# Designing a minibinder against a DUF1722 domain-containing protein

The target is a DUF1722 domain-containing protein from *Alkalihalobacterium*.

Target sequence: MENVKHLKVARRVAERIWAVNKYEIMAKGYDQYKEISKSFRLLDSFTRIEAVYFQINEILNLPYKKGAVITTLEHIWGYFKKKATSEEKEAFFQALEKCKLLDCVSFDNFPPEVIQCRNVLGRLLDQYPDSYLQVSRFLHPERSWDEVTVRNRRFVWKNGIVFIHEAE

Starting binder sequence: MSELLKLIEEFLKELAKQVKENGKLSKEDIKKLEKAAREAYKNGESFEFFDLVYETEDDLSDDAMFAVNKLQLAITELEDLDEEEE

Predicted structure:
């Protein structure tokens, strides 16, 4: 595992990791999402790349906000709304309504109602593939947030430093 | 700011106006946005393009942001990683 030494490369890796985590971060809060997007305007040094790493890491350790999760689910539904059947639409909105009725306003882990709504979106993605949603970590929570593979090369963003990892 | 980025900024303002007036963007407007992203990439200004988009995000349609998300993946394919820049 070797440091990425070119700033432009390190920034592109950070931006791609940001891109796949957009909806996960949005589920923590839309204000959190907007703050991260602004940080990429000034990503002109390794010091700023390091700072954005810790900012994202702290945000990902926050509890989810129910309202932000619902908004995120609605955004993802938007990818399907013109393609989905009436039955698929009803299934999504029934699952979403159960999320809206939750008493808790925040949670560390998704309650069953949120998991079920995300599962409905996962089935929609299987029927109506989308290249962005297929890499979106919100729909693939088993994936590590801080790494991507591009053109058979694995990049890891660890403790604010971007590394290229040798293929095993 | 380059002349291309100035044109893109004015275009994004026009798109925001169209969303405000019509509630959505046409398929043609989405294709123009994709073309603008590709021209910014060719001009070495893709990061600046996305900065401008994020500044106007709240005023744009969901369809525009879906297209932007897809374009952001494509542009971050990291083609430059194979080359040493002096």
């Amino acid at each position: 595992m070797e440091n990425v030494k070119h700033l432009k490369v390190a920034r592109r890796v950070a931006e791609r990791i940001w891109a796949v985590n957009k909806y996960e971060i949005m589920a923590k809060g839309y204000d959190q999402y907007k703050e991260i997007s602004k940080s990429f305007r000034l990503l002109d040094s390794f010091t700023r790349i390091e700072a954005v790493y810790f900012q994202i890491n702290e945000i990902l350790n926050l509890p989810y906000k129910k309202g932000a999760v619902i908004t995120t689910l609605e955004h993802i539904w938007g990818y399907f709304k013109k393609k989905a059947t009436s039955e698929e639409k009803e299934a999504f909105f029934q699952a979403l309504e159960k999320c809206k009725l939750l008493d808790c306003v925040s949670f560390d882990n998704f309650p069953p109602e949120v998991i079920q709504c995300r599962n409905v979106l996962g089935r929609l993605l299987d029927q109506y593939p989308d290249s962005y949603l297929q890499v979106s970590r919100f729909l693939h929570p088993e994936r590590s947030w801080d790494e991507v593979t591009v053109r058979n090369r694995r990049f890891v963003w660890k403790n604010g430093i971007v590394f290229i990892h040798e293929a095993e | 700011m380059s002349e291309l980025l100035k044109l893109i900024e004015e275009f994004l303002k026009e798109l925001a106006k169209q969303v405000k007036e019509n509630g959505k963007l046409s398929k043609e407007d989405i294709k123009k946005l994709e073309k603008a992203a590709r021209e910014a990439y060719k001009n070495g200004e893709s990061f600046e393009f996305f900065d401008l988009v994020y500044e106007t995000e709240d005023d744009l349609s969901d369809d525009a942001m879906f297209a932007v998300n897809k374009l952001q993946l494509a542009i971050t394919e990291l083609e430059d990683l194979d080359e040493e820049e002096e």

All structures and binding effects here come from computer predictions, not from measurements.

## The sites around target Tyr23 and Lys22

The first variant has glycine in place of the binder's Ala37 and glutamate in place of Met65. Predicted affinity is higher, and this becomes the incumbent, the design on which further mutations are made. Neither Ala37, Gly37 nor Met65 touches the target steadily, but Glu65, on helix 4, hydrogen-bonds to and packs against target Tyr23 and His75. A carboxylate suits these polar rings and probably supplies the gain, though the mutations are not tested separately.

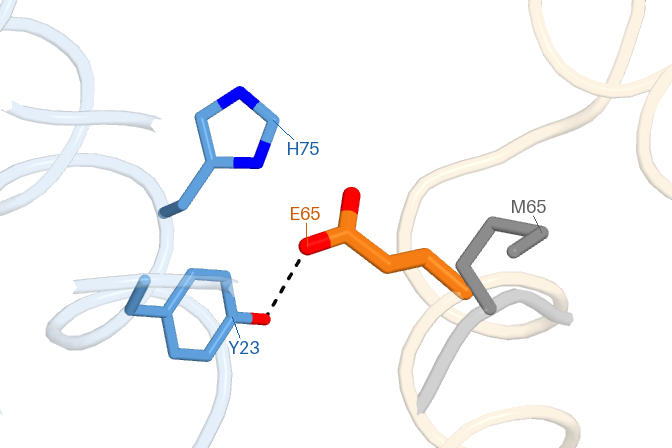
Glutamate in place of Met65 beside target Tyr23 and His75, with the old side chain gray, the new one orange and target residues blue. Each close-up shows one of several predicted models, with close polar atoms joined by dashes; the text follows the consensus of the predictions, so the two can differ.

Next come arginine in place of Tyr41, glutamine in place of Phe47, and lysines in place of Glu57 and Gln72. The predicted effect is strongly negative, and no reliable pose emerges. In the incumbent, Glu57 pairs with target Lys34 and Gln72 hydrogen-bonds to target Glu15 and Lys22. Both new lysines would therefore face positive charges, a plausible source of repulsion.

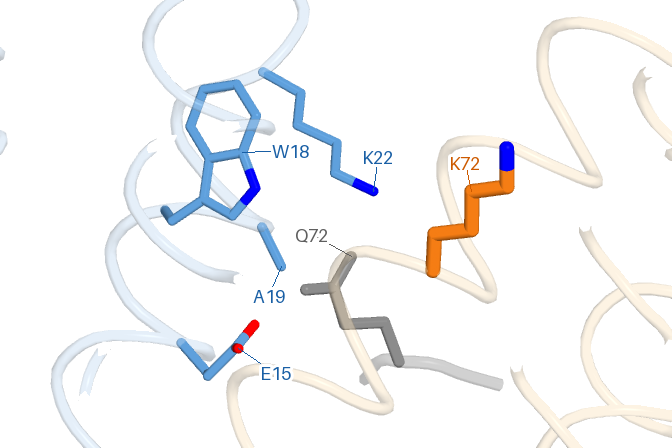
Lysine in place of Gln72, laid onto the earlier pose near target Glu15, Trp18, Ala19 and Lys22.

## The face around target Arg12 and Arg16

With glutamate in place of Asp51, phenylalanine in place of Leu73, serine in place of Asp82 and proline in place of Glu84, the modelled interaction gets much weaker. Phe73 still packs against target Arg16 and Val135 but lacks the leucine's backbone hydrogen bond. The mutations at 82 and 84 remove salt bridges to target Arg151, Arg153 and Lys8, which may outweigh the one Glu51 gains with target Arg11.

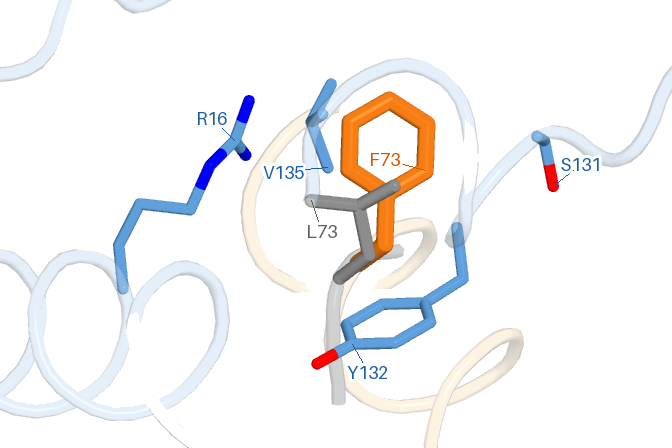
Phenylalanine in place of Leu73, with target Arg16, Ser131, Tyr132 and Val135.

Another variant carries tryptophan in place of Phe47, leucine in place of Glu57, lysine in place of Glu77 and phenylalanine in place of Leu78. Predicted affinity is far lower. The larger rings find additional contacts, but Leu57 gives up target Tyr33 and Lys34, and Lys77 replaces a salt bridge to target Arg16 with a nearby like charge. The extra packing apparently cannot pay for these losses.

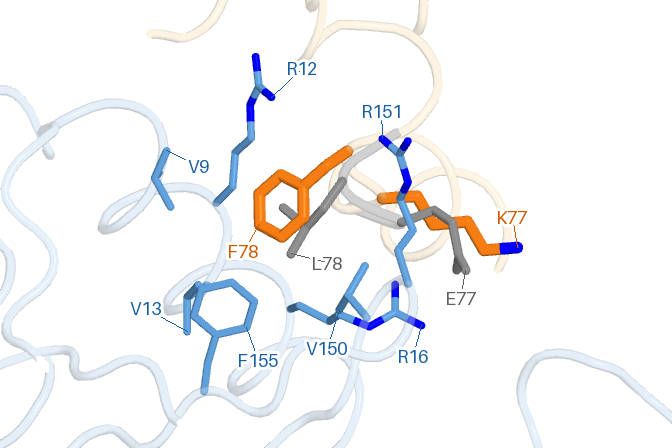
Phenylalanine in place of Leu78 and lysine in place of Glu77, near target Arg12, Arg16, Val150 and Phe155.

Tryptophan in place of Phe47 returns, now with proline in place of Glu77 and leucines in place of Glu79 and Glu84. This set is predicted to destabilize the complex severely. Trp47 reaches target Phe40 and Leu43, but the departing glutamates take with them salt bridges to target Arg16, Arg151 and Lys8. Proline, lacking a backbone amide hydrogen, may also disturb helix 4.

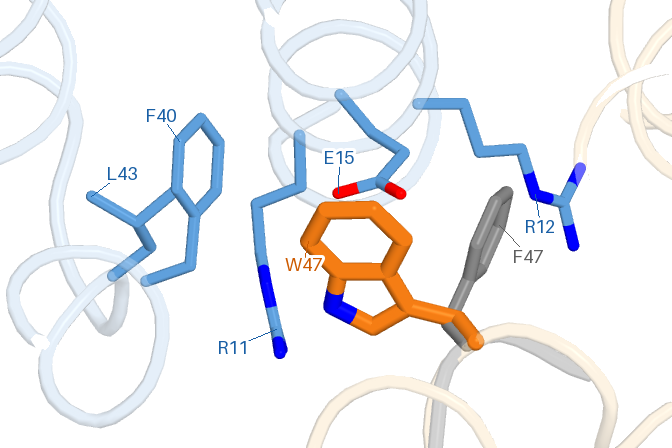
Tryptophan in place of Phe47 near target Arg11, Glu15, Phe40 and Leu43, with the old binder laid onto the new pose.

## Helix 4 opposite target Tyr79 and Tyr132

The following variant has leucine in place of Glu55, proline in place of Phe66, tryptophan in place of Asn69 and arginine in place of Ile75. The predicted effect is sharply negative, leaving no trustworthy arrangement to inspect. The incumbent's Asn69 hydrogen-bonds to target Lys22, Tyr23 and Tyr79, a network that bulky tryptophan is unlikely to reproduce. Also removed are the Phe66 ring, which lies against target Gly78 and Tyr79, and Glu55, which pairs with target Arg41.

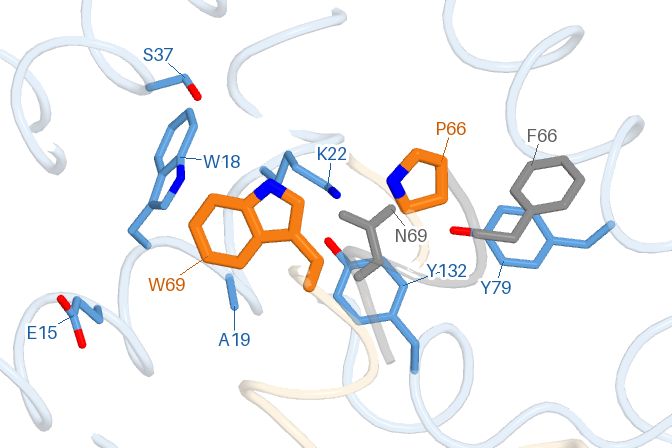
Tryptophan in place of Asn69 and proline in place of Phe66, with target Lys22, Tyr79 and Tyr132.

Arginines in place of Asn69 and Gln72 are combined with tryptophan in place of Ile75 and tyrosine in place of Asp80. Predicted affinity is much lower, and the binder's placement is uncertain. The original amides both hydrogen-bond to target Lys22, where long, positive arginines could cause crowding and repulsion. Tyrosine also cannot keep the salt bridge from Asp80 to target Arg12.

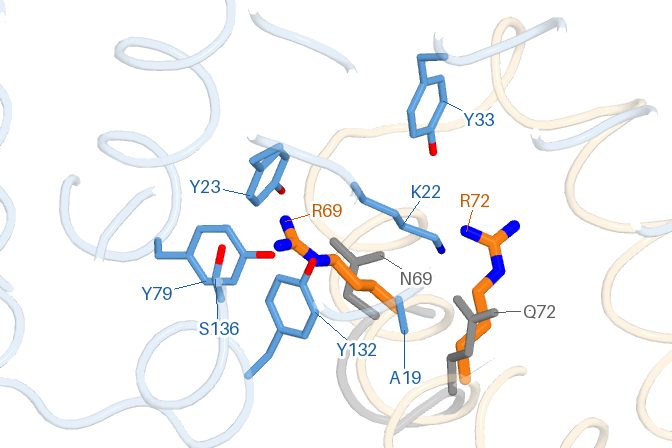
Arginines in place of Asn69 and Gln72, laid onto the earlier pose near target Lys22, Tyr23, Tyr79 and Tyr132.

## The binder's C-terminal end and target Arg16

Now the binder takes arginine in place of Lys70, isoleucine in place of Thr76, aspartate in place of Glu77 and glutamate in place of Leu81. The modelled interaction gets stronger, and all four mutations enter the incumbent. Arg70 and Asp77 preserve salt bridges to target Asp130 and Arg16, respectively. Ile76 packs against target Glu15 and Arg16 without threonine's hydrogen bonds, while Glu81 abandons target Val9 and Phe155. Nearby, the binder's Asp80 and Glu83 gain salt bridges to target Arg16 and Arg12, so better charge pairing may be responsible.

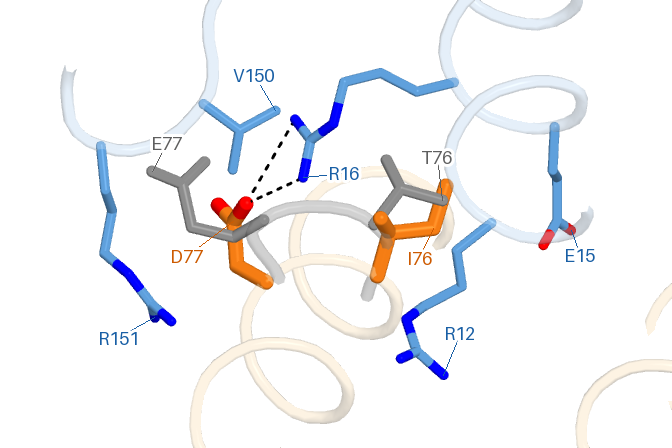
Isoleucine in place of Thr76 and aspartate in place of Glu77, with target Arg12, Glu15 and Arg16.

Proline in place of Phe50, lysine in place of Glu55, methionine in place of Asp80 and leucine in place of Glu83 together give a negative predicted effect. Met80 and Leu83 reach the target's hydrophobic patch of Val9, Val13, Val150 and Phe155, at the price of salt bridges to its Lys8, Arg12 and Arg16. On helix 3, Lys55 cannot pair with target Arg41, and the binder's Phe47 and Asp51 lose their packing, perhaps because proline distorts the helix.

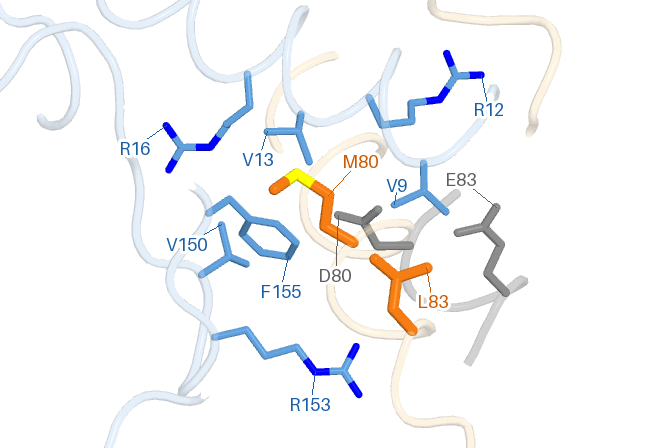
Methionine in place of Asp80 and leucine in place of Glu83, near target Val9, Arg12, Arg16 and Phe155.

## The contacts from target His75 to Lys22

The next mutations are leucine in place of Asp62, histidine in place of Phe66, alanine in place of Asp80 and aspartate in place of Glu83. They are predicted to stabilize the complex, and all are carried forward. Leu62 packs against target His75, which the aspartate only grazed. His66 keeps a ring against target Gly78 and Tyr79 and adds a hydrogen bond to the backbone of that same His75. Asp83 still pairs with target Arg12, whereas Ala80 drops the salt bridges of Asp80, which thus appear dispensable here.

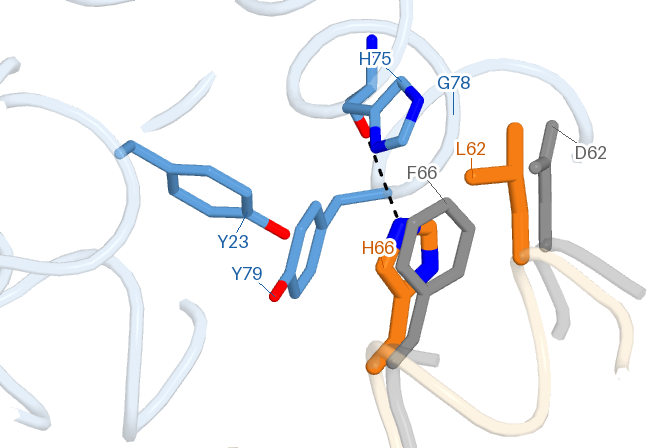
Histidine in place of Phe66 and leucine in place of Asp62, beside target His75, Gly78 and Tyr79.

A more acidic variant has glutamates in place of Phe47 and Asp77, and aspartates in place of Leu62 and Asn69. Predicted affinity is far lower, and the pose shifts. Glu47 pairs with target Arg11 and Arg12, and Glu77 keeps the link to target Arg16. Asp69 pairs with target Lys22 but loses the hydrogen bond to Tyr23, while Asp62 lets go of target His75. Adding salt bridges seems no substitute for a close fit.

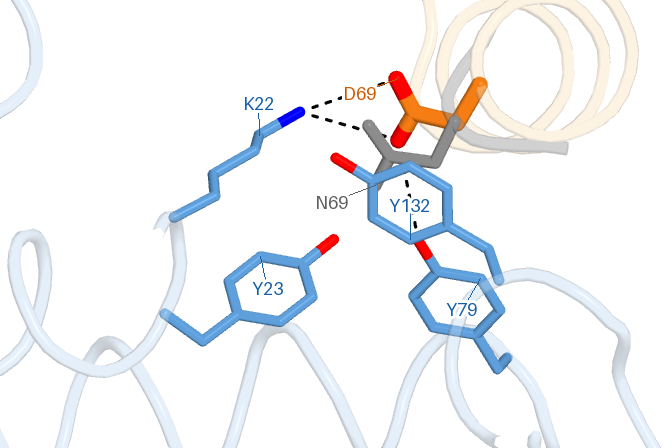
Aspartate in place of Asn69 among target Lys22, Tyr23, Tyr79 and Tyr132.

With leucine in place of Tyr54, valine in place of Asn69, methionine in place of Leu73 and tyrosine in place of Glu81, the predicted effect is heavily negative. Leu54 still touches target Trp18, but without a hydroxyl it loses the hydrogen bond to target Lys22. Val69 retains only packing against target Tyr132. Stripping these polar groups of their partners probably costs more than Met73 gains at target Val20 or Tyr81 gains on the hydrophobic patch.

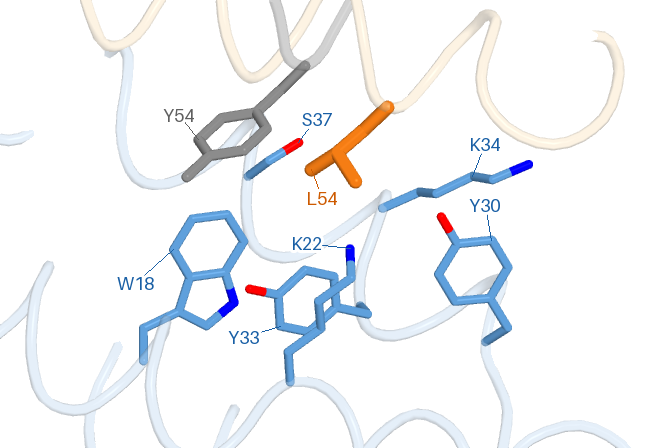
Leucine in place of Tyr54, with target Trp18, Lys22, Tyr33 and Ser37.

Isoleucines in place of Glu57 and Leu62 accompany tyrosine in place of Glu65 and lysine in place of Gln72. The modelled interaction gets much weaker, with no dependable pose. The variant removes the carboxylates that hydrogen-bond to target Tyr33, Tyr23 and His75, and again introduces a positive charge near target Lys22. Any of these could contribute.

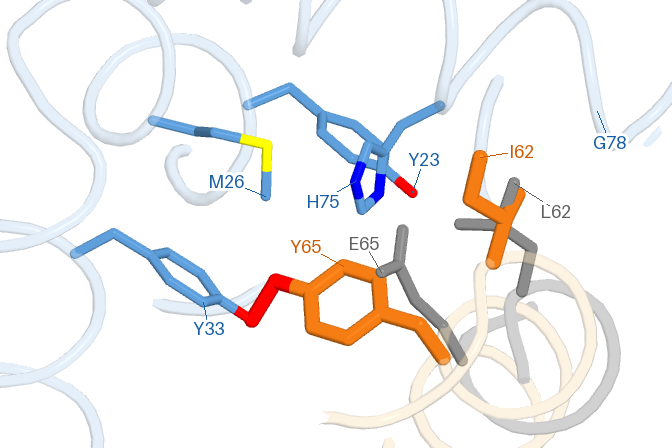
Tyrosine in place of Glu65 and isoleucine in place of Leu62, near target Tyr23, Tyr33 and His75.

Phenylalanines in place of Asp51 and Glu65, asparagine in place of Gln72 and glutamine in place of Ile76 are predicted to destabilize the complex. Phe51 packs against target Lys38 and Arg41, and Phe65 against target Tyr23, Tyr33 and His75, but Phe65 cannot make the glutamate's hydrogen bonds. The shorter Asn72 bonds to target Glu15 instead of Lys22. Gln76 gains a hydrogen bond to target Arg16 while losing packing against Glu15 and Val150.

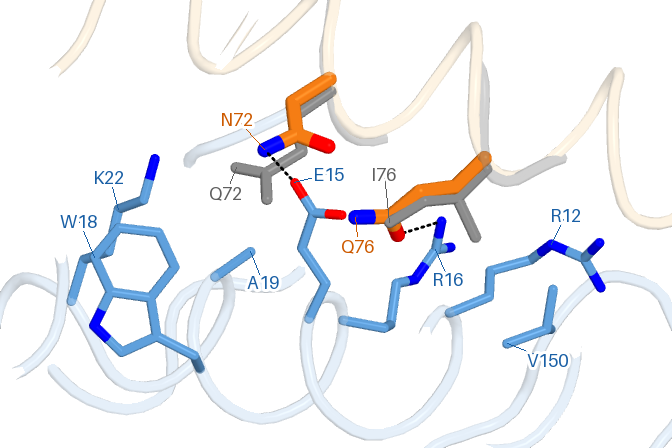
Glutamine in place of Ile76 and asparagine in place of Gln72, with target Glu15, Arg16, Lys22 and Val150.

For leucine in place of Phe50 and aspartate in place of Glu65, predicted affinity is much lower. Asp65, one methylene shorter, keeps the hydrogen bond to target Tyr23 but no longer packs against it or reaches target His75, suggesting that length matters as well as charge. Position 50 hardly meets the target either way. It might act indirectly, since the binder's Tyr54 also loses its hydrogen bond to target Lys22.

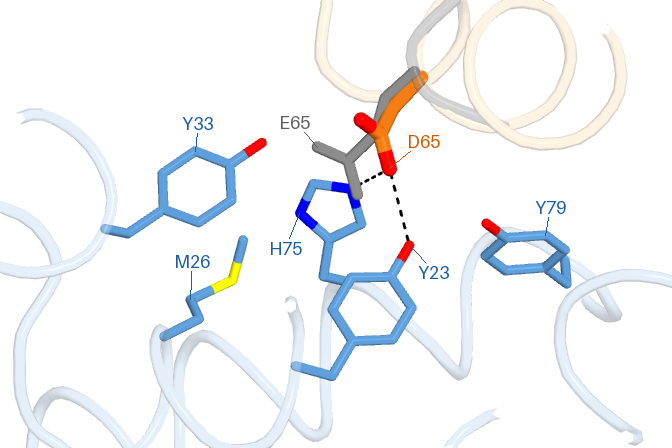
Aspartate in place of Glu65 near target Tyr23, His75 and Tyr79.

## Helix 3 and its junction with helix 4

Tryptophan in place of Glu55, tyrosines in place of Asp58 and Asp83, and asparagine in place of His66 have a strongly negative predicted effect. No convincing pose is found, so only the incumbent offers clues. Its replaced acids pair with target Arg41, Lys34 and Arg12, which neutral aromatics cannot do in the same way, and asparagine lacks the ring that rests against target Gly78 and Tyr79.

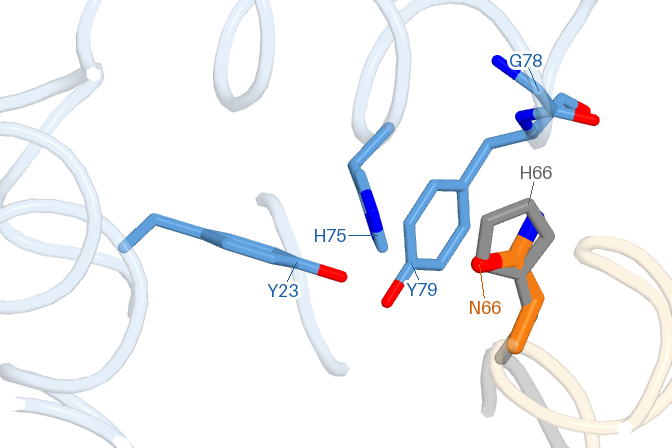
Asparagine in place of His66, with target His75, Gly78 and Tyr79.

With phenylalanine in place of Thr56 and glycine in place of the loop residue Ser61, predicted affinity is essentially unchanged, and the incumbent stays. Neither position contacts the target steadily before or after, which fits their tolerance of these mutations.

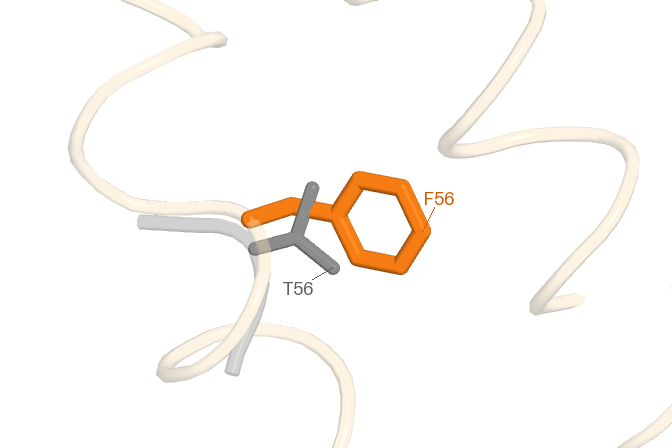
Phenylalanine in place of Thr56, with no target residue close enough to be drawn.

## The complete interface

The best design is the incumbent carrying Gly37, Leu62, Glu65, His66, Arg70, Ile76, Asp77, Ala80, Glu81 and Asp83. Its predicted affinity is far higher than that of the starting binder, and its interface is modelled with confidence.

Final binder sequence: MSELLKLIEEFLKELAKQVKENGKLSKEDIKKLEKAGREAYKNGESFEFFDLVYETEDDLSLDAEHAVNRLQLAIIDLEAEDDEEE

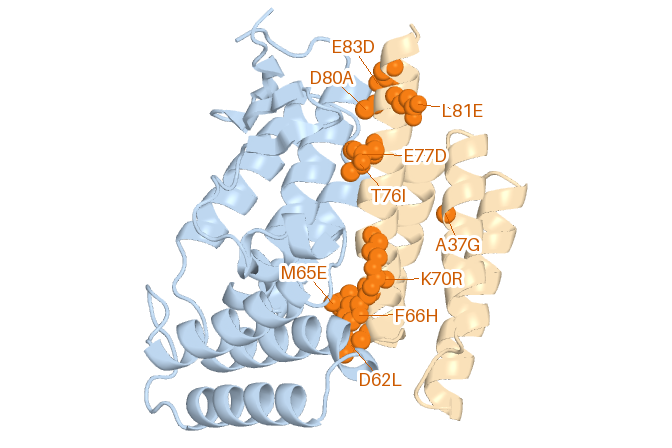
The whole final complex, with the target pale blue, the binder pale orange and side chains that differ from the start as orange spheres.

## What this target wants from a binder

Because mutations were tested in groups, preferences at single positions are inferences. The predictions favor a precise polar core: the binder's Tyr54, Asn69 and Gln72 all hydrogen-bond to target Lys22, and Glu65 is long enough to reach both target Tyr23 and His75. Beside this core, they favor leucine at 62 and a ring at 66, with histidine adding a hydrogen bond. Phe47, Leu73 and Ile76 supply packing along the target helix bearing Arg11, Glu15 and Arg16.

Around the edges, the predictions favor matched charges. Binder acids at 55, 58, 63, 77, 83 and 84 meet target Arg41, Lys34, Lys82, Arg16, Arg12 and Arg151, respectively. Glu57 hydrogen-bonds to target Tyr33, and a basic residue at 70 meets target Asp130.

They disfavor positive charges at binder positions 55, 57, 69, 72 and 77, prolines in the interface helices, and trading polar contacts for hydrophobic bulk. Extra acidity is no general remedy either: the modelled interface does best when each side chain has the length and shape to fit its partner.